The target was the relaxase from Hyphomonas, possibly a single domain of it.

Target sequence: MIGLASRGKSFGGLTGYLLAGSDRKTPERVDWVATRNLASDNPDVAPHIMKATAAQSKRVQKPVYHLIISWDETDAPEPSQMADVMDKSLERLGLSEHQALYVAHNDTGHKHLHAMINRVDEETGKAWEGKHDRHLLRDVLIEQEREYGWQETPKRSRGKQRSKTKQELAIATRESRDPGRHMGKERSKKLRADLRHSFETSVDWADLDERLNRRGLDLKTSGNGIRVFDGGTYAKLSEVLPPKMNAKKLHNKLGDFAKFQEKRESRRMGSKLKRKRTRKRARERDLDD

Starting binder sequence: DDDEDEELLERIIARAMKLYRKNPGPEVSNFLMMFLVLLIRNGPDFKDKIIEQLRKHGLSDAQLRKVEAKMDDFAEYYGLDDDDDDR

Modelled complex:
Amino acid sequence: MIGLASRGKSFGGLTGYLLAGSDRKTPERVDWVATRNLASDNPDVAPHIMKATAAQSKRVQKPVYHLIISWDETDAPEPSQMADVMDKSLERLGLSEHQALYVAHNDTGHKHLHAMINRVDEETGKAWEGKHDRHLLRDVLIEQEREYGWQETPKRSRGKQRSKTKQELAIATRESRDPGRHMGKERSKKLRADLRHSFETSVDWADLDERLNRRGLDLKTSGNGIRVFDGGTYAKLSEVLPPKMNAKKLHNKLGDFAKFQEKRESRRMGSKLKRKRTRKRARERDLDD
Amino acid sequence: DDDEDEELLERIIARAMKLYRKNPGPEVSNFLMMFLVLLIRNGPDFKDKIIEQLRKHGLSDAQLRKVEAKMDDFAEYYGLDDDDDDR
């Protein structure tokens, strides 16, 4: 992974670029969108809310923190895995309670995740200082590469590297085995409200999965149940169903989940190939202009 | 640290040029945003380093002028290219 960050003045300016680009022909490059610490999940509303929050600080000139994570071309992170890495990055930076908009892109053969983060804390009105953010970001991304088994970042040859202790290696191995944790009752309740339409209108598991993936969410099996992952945290599927819907009714409506999982693996391989062909065709049209 | 950002620049360019060689064309990409971030962190002299690295990878002067113009447009559009001592 490559991680980069910068500071900026305009939430609206960065949001406009991340969602549409400069040519208005790039909305399809948006793979998924998610929010953190915002009451609305609407990306068009987020910059206005964040601007209003940032106005509490009269001293901050650059209230926007823009963080970019780029995966190697050989890595295929799922939406919830990408969100987990960003969540863990913000936690390491001391930004876990800050307002954020996540925008994932798929237009380059590499997975890219952008976060637009408000440096101004909503509760205190104070701007985050960001001491040592470059080193903290590098360290967390190296840890996540090991946890997920992704392509490791090459280290510079400096001739001086401290050997890790047996204890440090054991800690890193244990951390890579973290199965995730429950997202909590409040987040589950919000997610239930946000997903109501998706559950009521989806025609099969593939349709539901696609709608959830566009929100940065992933369906995964766990024992006899299904979990909905939002970053590294989850809710049970039964906890996020609309009123008058239970797991039995959902399975009767959507069909066999195990059969869907088999098709999803094949579709992900086919979708990767289609995405590459679509980018080639789009680039060929742009060149002919 | 400048040495760290020069290494990041090399990695970013290697990825961008690998993609460009497969599908040559003027495209706004996530790599232009990454170049902009490096430029803002290191100041205007780093722009010359970005341009020289792209030239070494076979970009023409005409292509390099387009890249430079897009970097300048991104900086202005995002409000990221301000002279600010809070950095």

All structures and outcomes were computed rather than measured, with each effect drawn from a comparison of predicted interfaces.

## Trial 1: positions 7 and 25

Changing the starting binder's Glu7 to Ser and Gly25 to Asp weakened predicted binding. Glu7, in helix 1, had rested against the target's Arg156, a contact that the shorter serine lost. Loop position 25 made no lasting contact before or after. The binder also adopted a different pose, so the loss may not have been purely local. Neither change was kept.

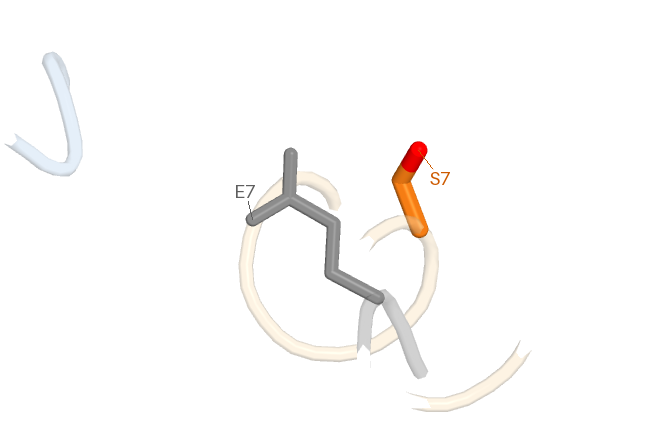
Glu7 to Ser, with the old binder overlaid on the new pose, the old side chain gray and the new one orange; target residues, blue in other close-ups, are too distant to appear. These views use one predicted model apiece and draw its polar contacts as dashes; a bond that most other predictions lack is treated as absent in the text.

## Trial 2: positions 15, 25 and 59

With Arg15 to Trp, Gly25 to Asp and Leu59 to Ala, the binder came out far behind the starting design in the prediction. Arg15, in helix 1, had hydrogen-bonded to the target's Ser70 and Trp71 and formed a salt bridge with its Asp72, while the two loop positions had no stable partners. The variant could not be placed reliably, which left the cause unresolved, and it was discarded.

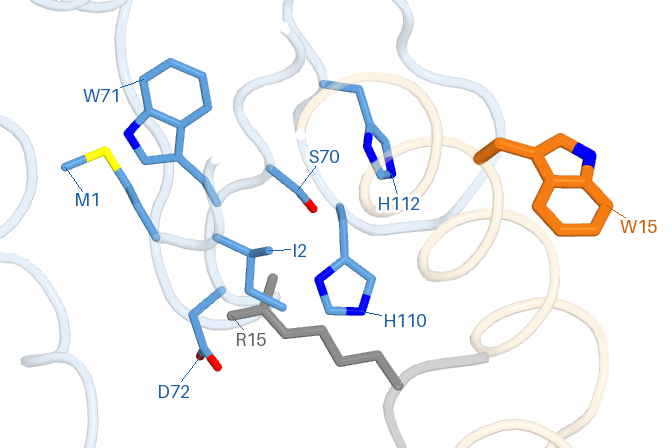
Arg15 to Trp, overlaid on the earlier pose beside target Ile2, Ser70, Trp71, Asp72 and His110.

## Trial 3: positions 37 and 78

Val37 to His and Tyr78 to Phe made predicted binding stronger. In helix 2, Val37 had lain against the target's strand residues Leu4, Ala5 and Ser6. Histidine kept these contacts and reached the target's His66 and Ile68, hydrogen-bonding to His66. In helix 4, Phe78 covered the target's Gly13, Leu14 and Tyr17, as tyrosine had. The larger, polar ring at position 37 was the likelier source of the gain, although neither change was tested alone. Both were carried forward in the best design so far.

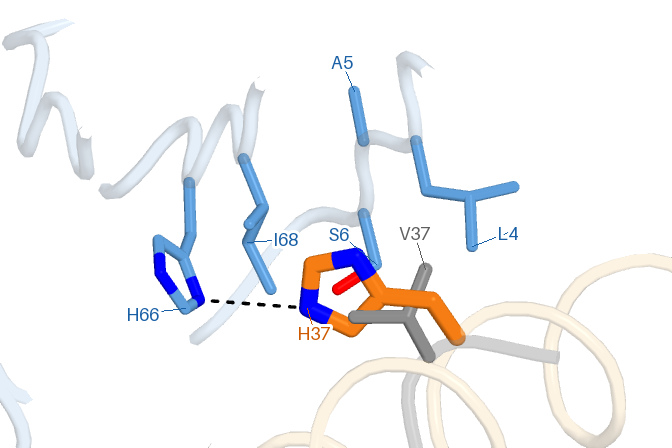
Val37 to His among target Leu4, Ala5, Ser6, His66 and Ile68.

## Trial 4: positions 3, 7 and 15

Predicted binding was much weaker than in the best design so far after Asp3 to Pro, Glu7 to Ser and Arg15 to Trp. Arg15 had engaged the target's Ile2, Ser70, His110 and, in this design, Glu152. The variant docked differently, with Trp15 against the target's Ala39 and Ile49 and Pro3 against its Arg196. These contacts reflected relocation and said little about fit at the original site. The changes were dropped.

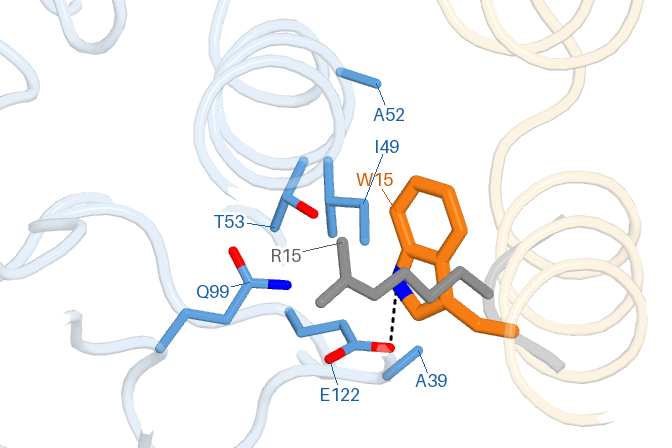
Arg15 to Trp near target Ala39, Ile49 and Glu122, with the old binder overlaid on the new pose.

## Trial 5: positions 11, 30 and 78

Arg11 to Met, Asn30 to Tyr and Phe78 to Leu put the binder far behind in the prediction and were rejected. Asn30, in helix 2, had hydrogen-bonded to the target's His105, Asp107 and His114. Tyrosine exchanged that network for a bond to target Ser70, suggesting that a bulky ring could not replace the compact amide. Leu78 retained only target Leu14, and Met11 traded a salt bridge with target Glu152 for contact with the neighboring Thr153.

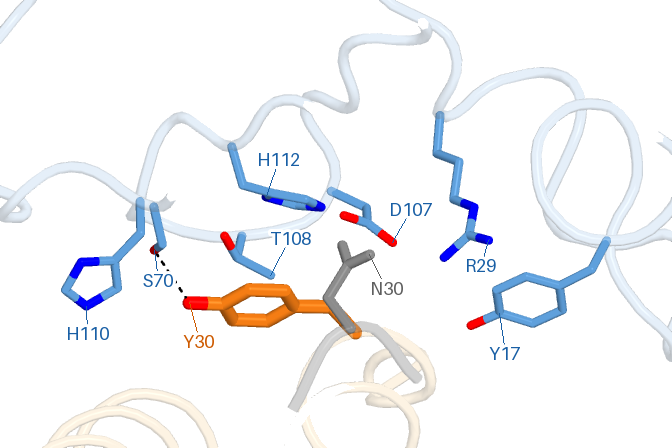
Asn30 to Tyr beside target Ser70, Asp107, Thr108 and His112.

## Trial 6: positions 7 and 30

Pairing Glu7 to Ser with Asn30 to Tyr gave much weaker predicted binding, and neither was kept. Position 7 had no persistent partner in either design. Tyr30 again gave up the asparagine's hydrogen bonds for one to target Ser70, and the binder's Met34 lost contact with target Ile68. Disruption around position 30 was the more plausible cause.

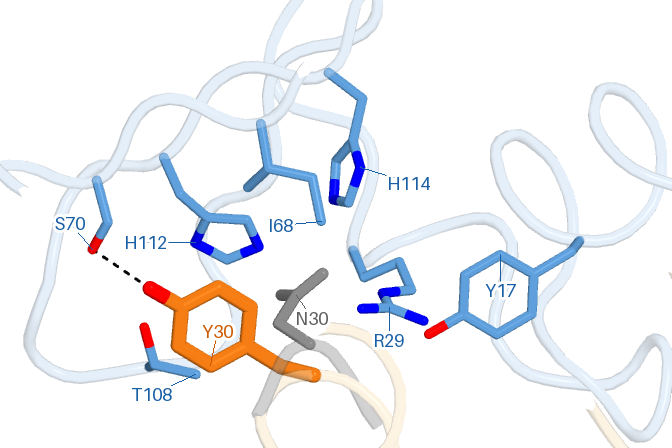
Asn30 to Tyr with target Ile68, Ser70, His112 and His114.

## Trial 7: positions 68 and 70

A variant carrying Glu68 to Leu and Lys70 to Arg in helix 4 fell far behind in the prediction and was set aside. Glu68 had made no lasting target contact, and Lys70 had only grazed the target's Ser22. No dependable pose emerged for the variant, and the earlier contacts did not explain so large a loss.

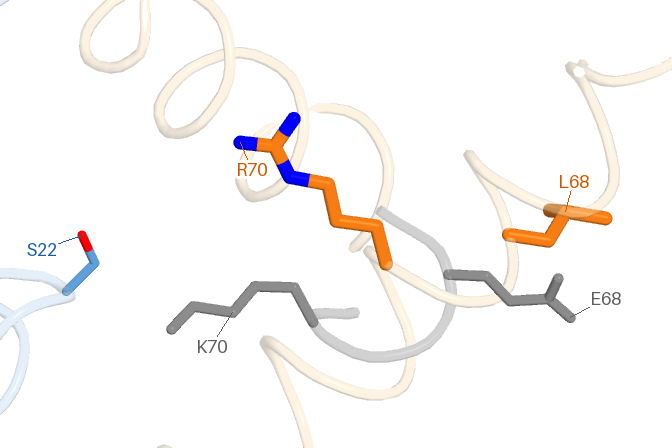
Lys70 to Arg and Glu68 to Leu, with target Ser22.

## Trial 8: positions 12 and 78

Ile12 to Tyr, together with the reversion Phe78 to Tyr, sharply weakened predicted binding. Ile12 had made a hydrophobic contact with the target's Ile2, and Phe78 had lain along the target helix bearing Tyr17. The variant's placement was uncertain. Because the starting design had accommodated Tyr78, added bulk at position 12 was the stronger suspect. Both changes were discarded.

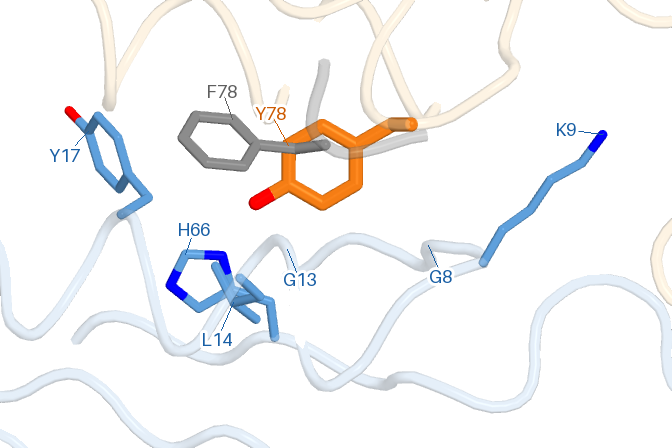
Phe78 to Tyr near target Gly13, Leu14 and Tyr17.

## Trial 9: positions 3 and 29

Asp3 to Pro and Ser29 to Asp left predicted binding essentially unchanged. Position 3 had no stable partner either way. In helix 2, Ser29 had hydrogen-bonded to the target's Tyr17 and Arg29, whereas aspartate stayed against Tyr17 and bonded to the target's Ser22. One set of polar contacts appeared to offset the other, and the best design so far was retained.

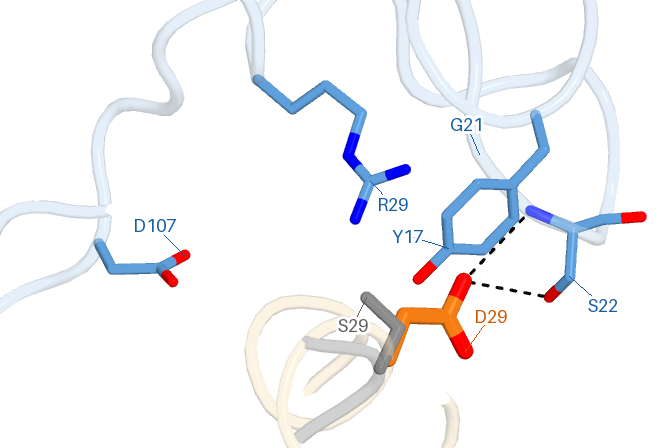
Ser29 to Asp among target Tyr17, Ser22 and Arg29.

## Trial 10: positions 1, 3 and 37

The binder came out behind in the prediction with Asp1 to Tyr, Asp3 to Lys and His37 to Tyr. Tyr37 preserved the hydrogen bond to target His66 but lost contact with target Leu4, so the larger ring may have fitted less well. Asp1 had brushed the target's Arg134 and His135, while neither Tyr1 nor Lys3 held a contact. Removing negative charge near that basic patch may also have contributed. None of the changes was kept.

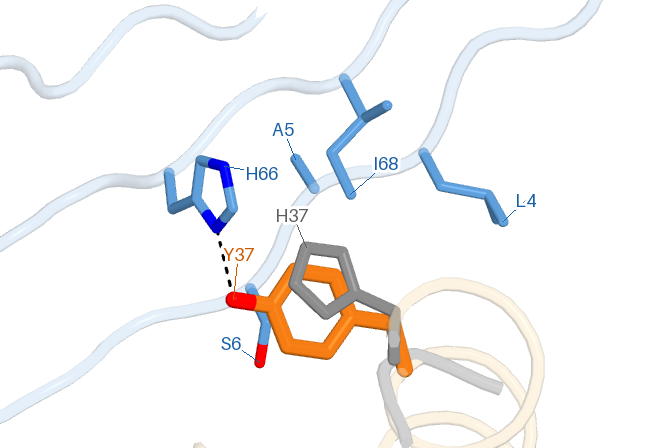
His37 to Tyr with target Leu4, Ala5, Ser6, His66 and Ile68.

## Trial 11: positions 19 and 33

Much weaker predicted binding followed Leu19 to Ser and Met33 to Arg, and both were rejected. Leu19 had touched the target's Thr108, and Met33 had nestled against its Tyr17, His66 and Ile68. In a shifted pose, Ser19 bonded to target Glu73, while Arg33 bonded to target His105 and Asp107 but lay near the target's positively charged Arg29. The new polar contacts apparently did not compensate for lost hydrophobic packing and charge repulsion.

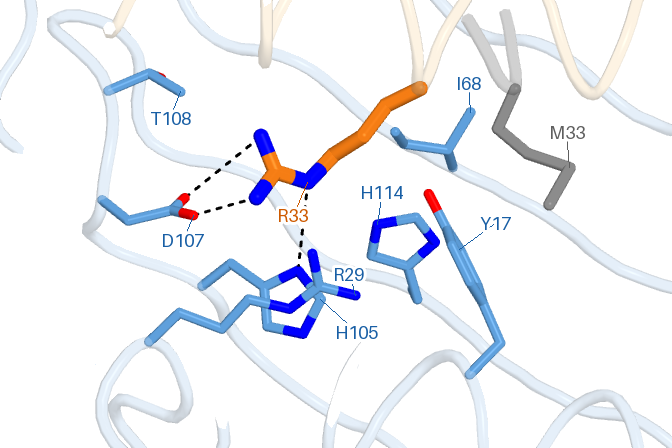
Met33 to Arg beside target Tyr17, Arg29, His105 and Asp107.

## Trial 12: positions 11, 15 and 26

With Arg11 to Met, Arg15 to Trp and Pro26 to Ala, the binder came out ahead in the prediction. Both arginines had touched the target's Ile2 and formed salt bridges with its Glu152. Met11 now lay against target Ile2, Thr153 and Pro154, and Trp15 spread across target Ile2, Ser70, Trp71, Asp72 and His110. Loop position 26 had no lasting contact in either form.

Broader packing plausibly outweighed the lost polar bonds, but no single change could be credited. Trp15 and Met11 had each appeared in losing variants, suggesting that the accompanying changes mattered. All three were carried forward in the new best design so far.

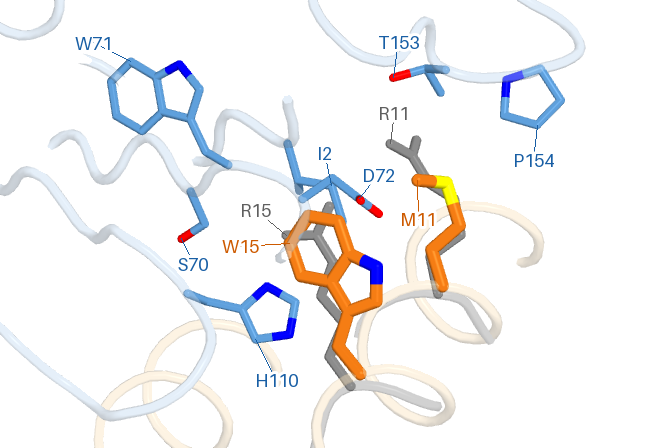
Arg15 to Trp and Arg11 to Met with target Ile2, Trp71, His110, Thr153 and Pro154.

## Trial 13: positions 7, 12 and 27

Glu7 to Ser, Ile12 to Val and Glu27 to Arg made predicted binding far weaker and were dropped. Glu7 had only skimmed the target's Lys155, Ile12 had touched its Ile2, and the loop residue Glu27 had formed a salt bridge with its Arg29. Charge reversal at position 27 and a shorter side chain at 12 could both have hurt, but the variant had no reliable pose to confirm this.

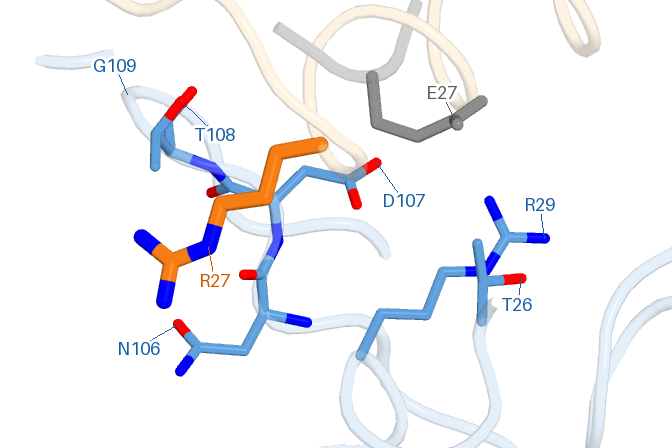
Glu27 to Arg, overlaid on the earlier pose near target Thr26, Arg29 and Asp107.

## Trial 14: positions 37, 41 and 86

The combination of His37 to Gln, Arg41 to Ala and Asp86 to Tyr finished far behind in the prediction and was not kept. His37 had fitted against the target's strands, hydrogen-bonding to its Ser6 and His66, whereas glutamine held no stable contact in the shifted pose. Position 86 lost its contact with target Lys62. Ala41 removed both packing and a possible repulsion at target Arg134, and any relief was evidently insufficient.

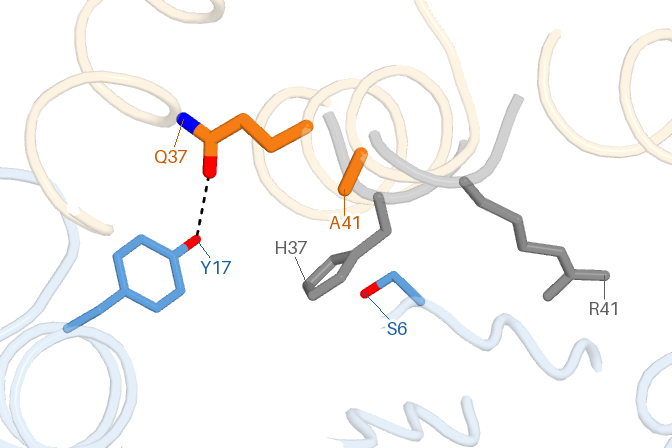
His37 to Gln and Arg41 to Ala with target Ser6 and Tyr17, the old binder overlaid on the new pose.

## Trial 15: positions 7, 30 and 77

Predicted binding weakened greatly with Glu7 to Asp, Asn30 to Tyr and Tyr77 to Glu. Asp7 gained a salt bridge to target Lys155, and Glu77 exchanged aromatic packing against target Tyr17 for a salt bridge to target Arg24. Tyr30 once more lacked the bonds to the target's His105, Asp107 and His114, a loss the new charge pairs seemingly could not offset. The variant was discarded.

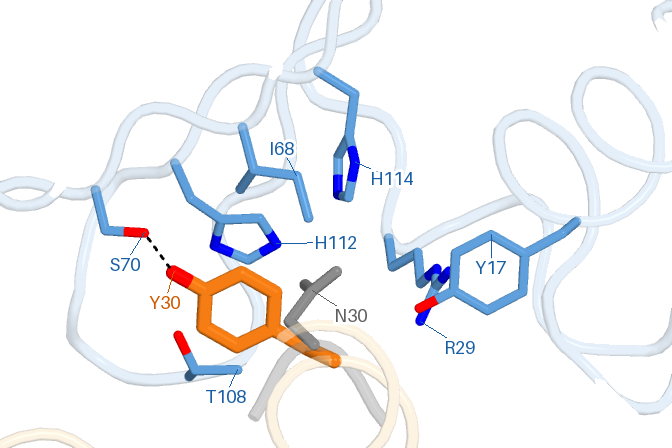
Asn30 to Tyr among target Ser70, Thr108, His112 and His114.

## Trial 16: positions 7, 27 and 82

Glu7 to Leu, Glu27 to Met and Asp82 to Glu left the binder behind in the prediction and were not adopted. The pose shifted, Leu7 settled against target Arg156, and position 82 remained marginal to the interface. Uncharged Met27 could not maintain the salt bridge to target Arg29, which may have accounted for part of the decline.

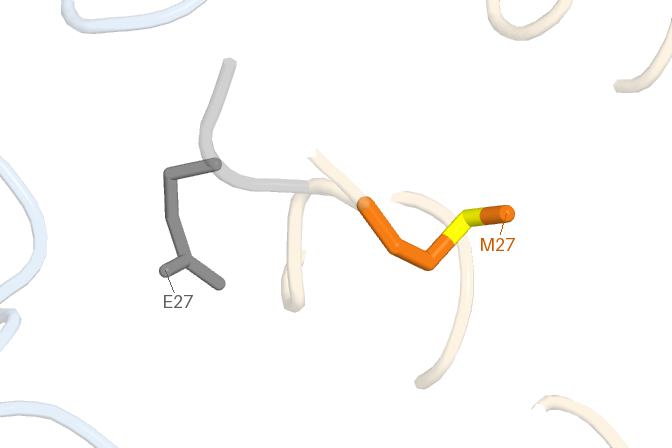
Glu27 to Met, with the old binder overlaid on the new pose and no target residue near enough to show.

## Trial 17: positions 38, 40 and 74

After Leu38 to His, Ile40 to His and Phe74 to Tyr, predicted binding was far weaker. The three positions still met the target's Leu4, Ser6 and Tyr17, respectively, position 40 only lightly. However, the pose shifted, and hydrogen bonds were lost from binder Ser29 to target Tyr17 and from binder His37 to the backbone of target Ser6. More polar side chains may have unsettled the packing. The changes were rejected.

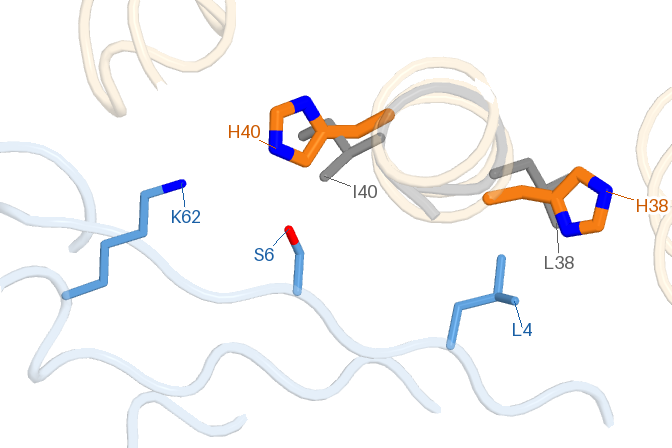
Leu38 to His and Ile40 to His near target Leu4, Ser6 and Lys62.

## The best design and the target's preferences

The best design overall came from trial 12 and combined Arg11 to Met, Arg15 to Trp, Pro26 to Ala, Val37 to His and Tyr78 to Phe. Its interface was modelled with confidence, and its predicted binding was far stronger than that of the starting design.

Final binder sequence: DDDEDEELLEMIIAWAMKLYRKNPGAEVSNFLMMFLHLLIRNGPDFKDKIIEQLRKHGLSDAQLRKVEAKMDDFAEYFGLDDDDDDR

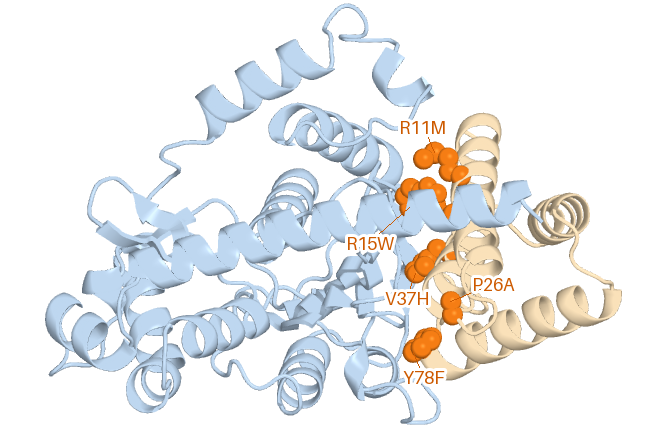
The final complex, with the target pale blue, the binder pale orange and side chains that differ from the start as orange spheres.

In helix 2, the predictions favored well-fitted polar residues among hydrophobic ones: a compact Asn30 bonding to the target's His105, Asp107 and His114, and His37 bonding to its Ser6 and His66. The binder's Met33, Met34 and Leu38 supplied the surrounding packing. In helix 1, they favored Met11 and a broad aromatic Trp15, which joined Leu8 and Ile12 around the target's Ile2. In helix 4, the aromatic Phe74, Tyr77 and Phe78 gathered around the target's Tyr17. At the edges, binder Glu4, Lys18 and Glu27 complemented the charges of target Arg138, Glu73 and Arg29, respectively.

The predictions disfavored variants with tyrosine at binder position 30, glutamine or tyrosine at 37, arginine at 33, histidines at 38 and 40, a replacement for Ile12, or no acid at 27. New salt bridges did not rescue designs that lost central packing or hydrogen bonds. Because every trial combined changes, these preferences for individual positions remained inferences.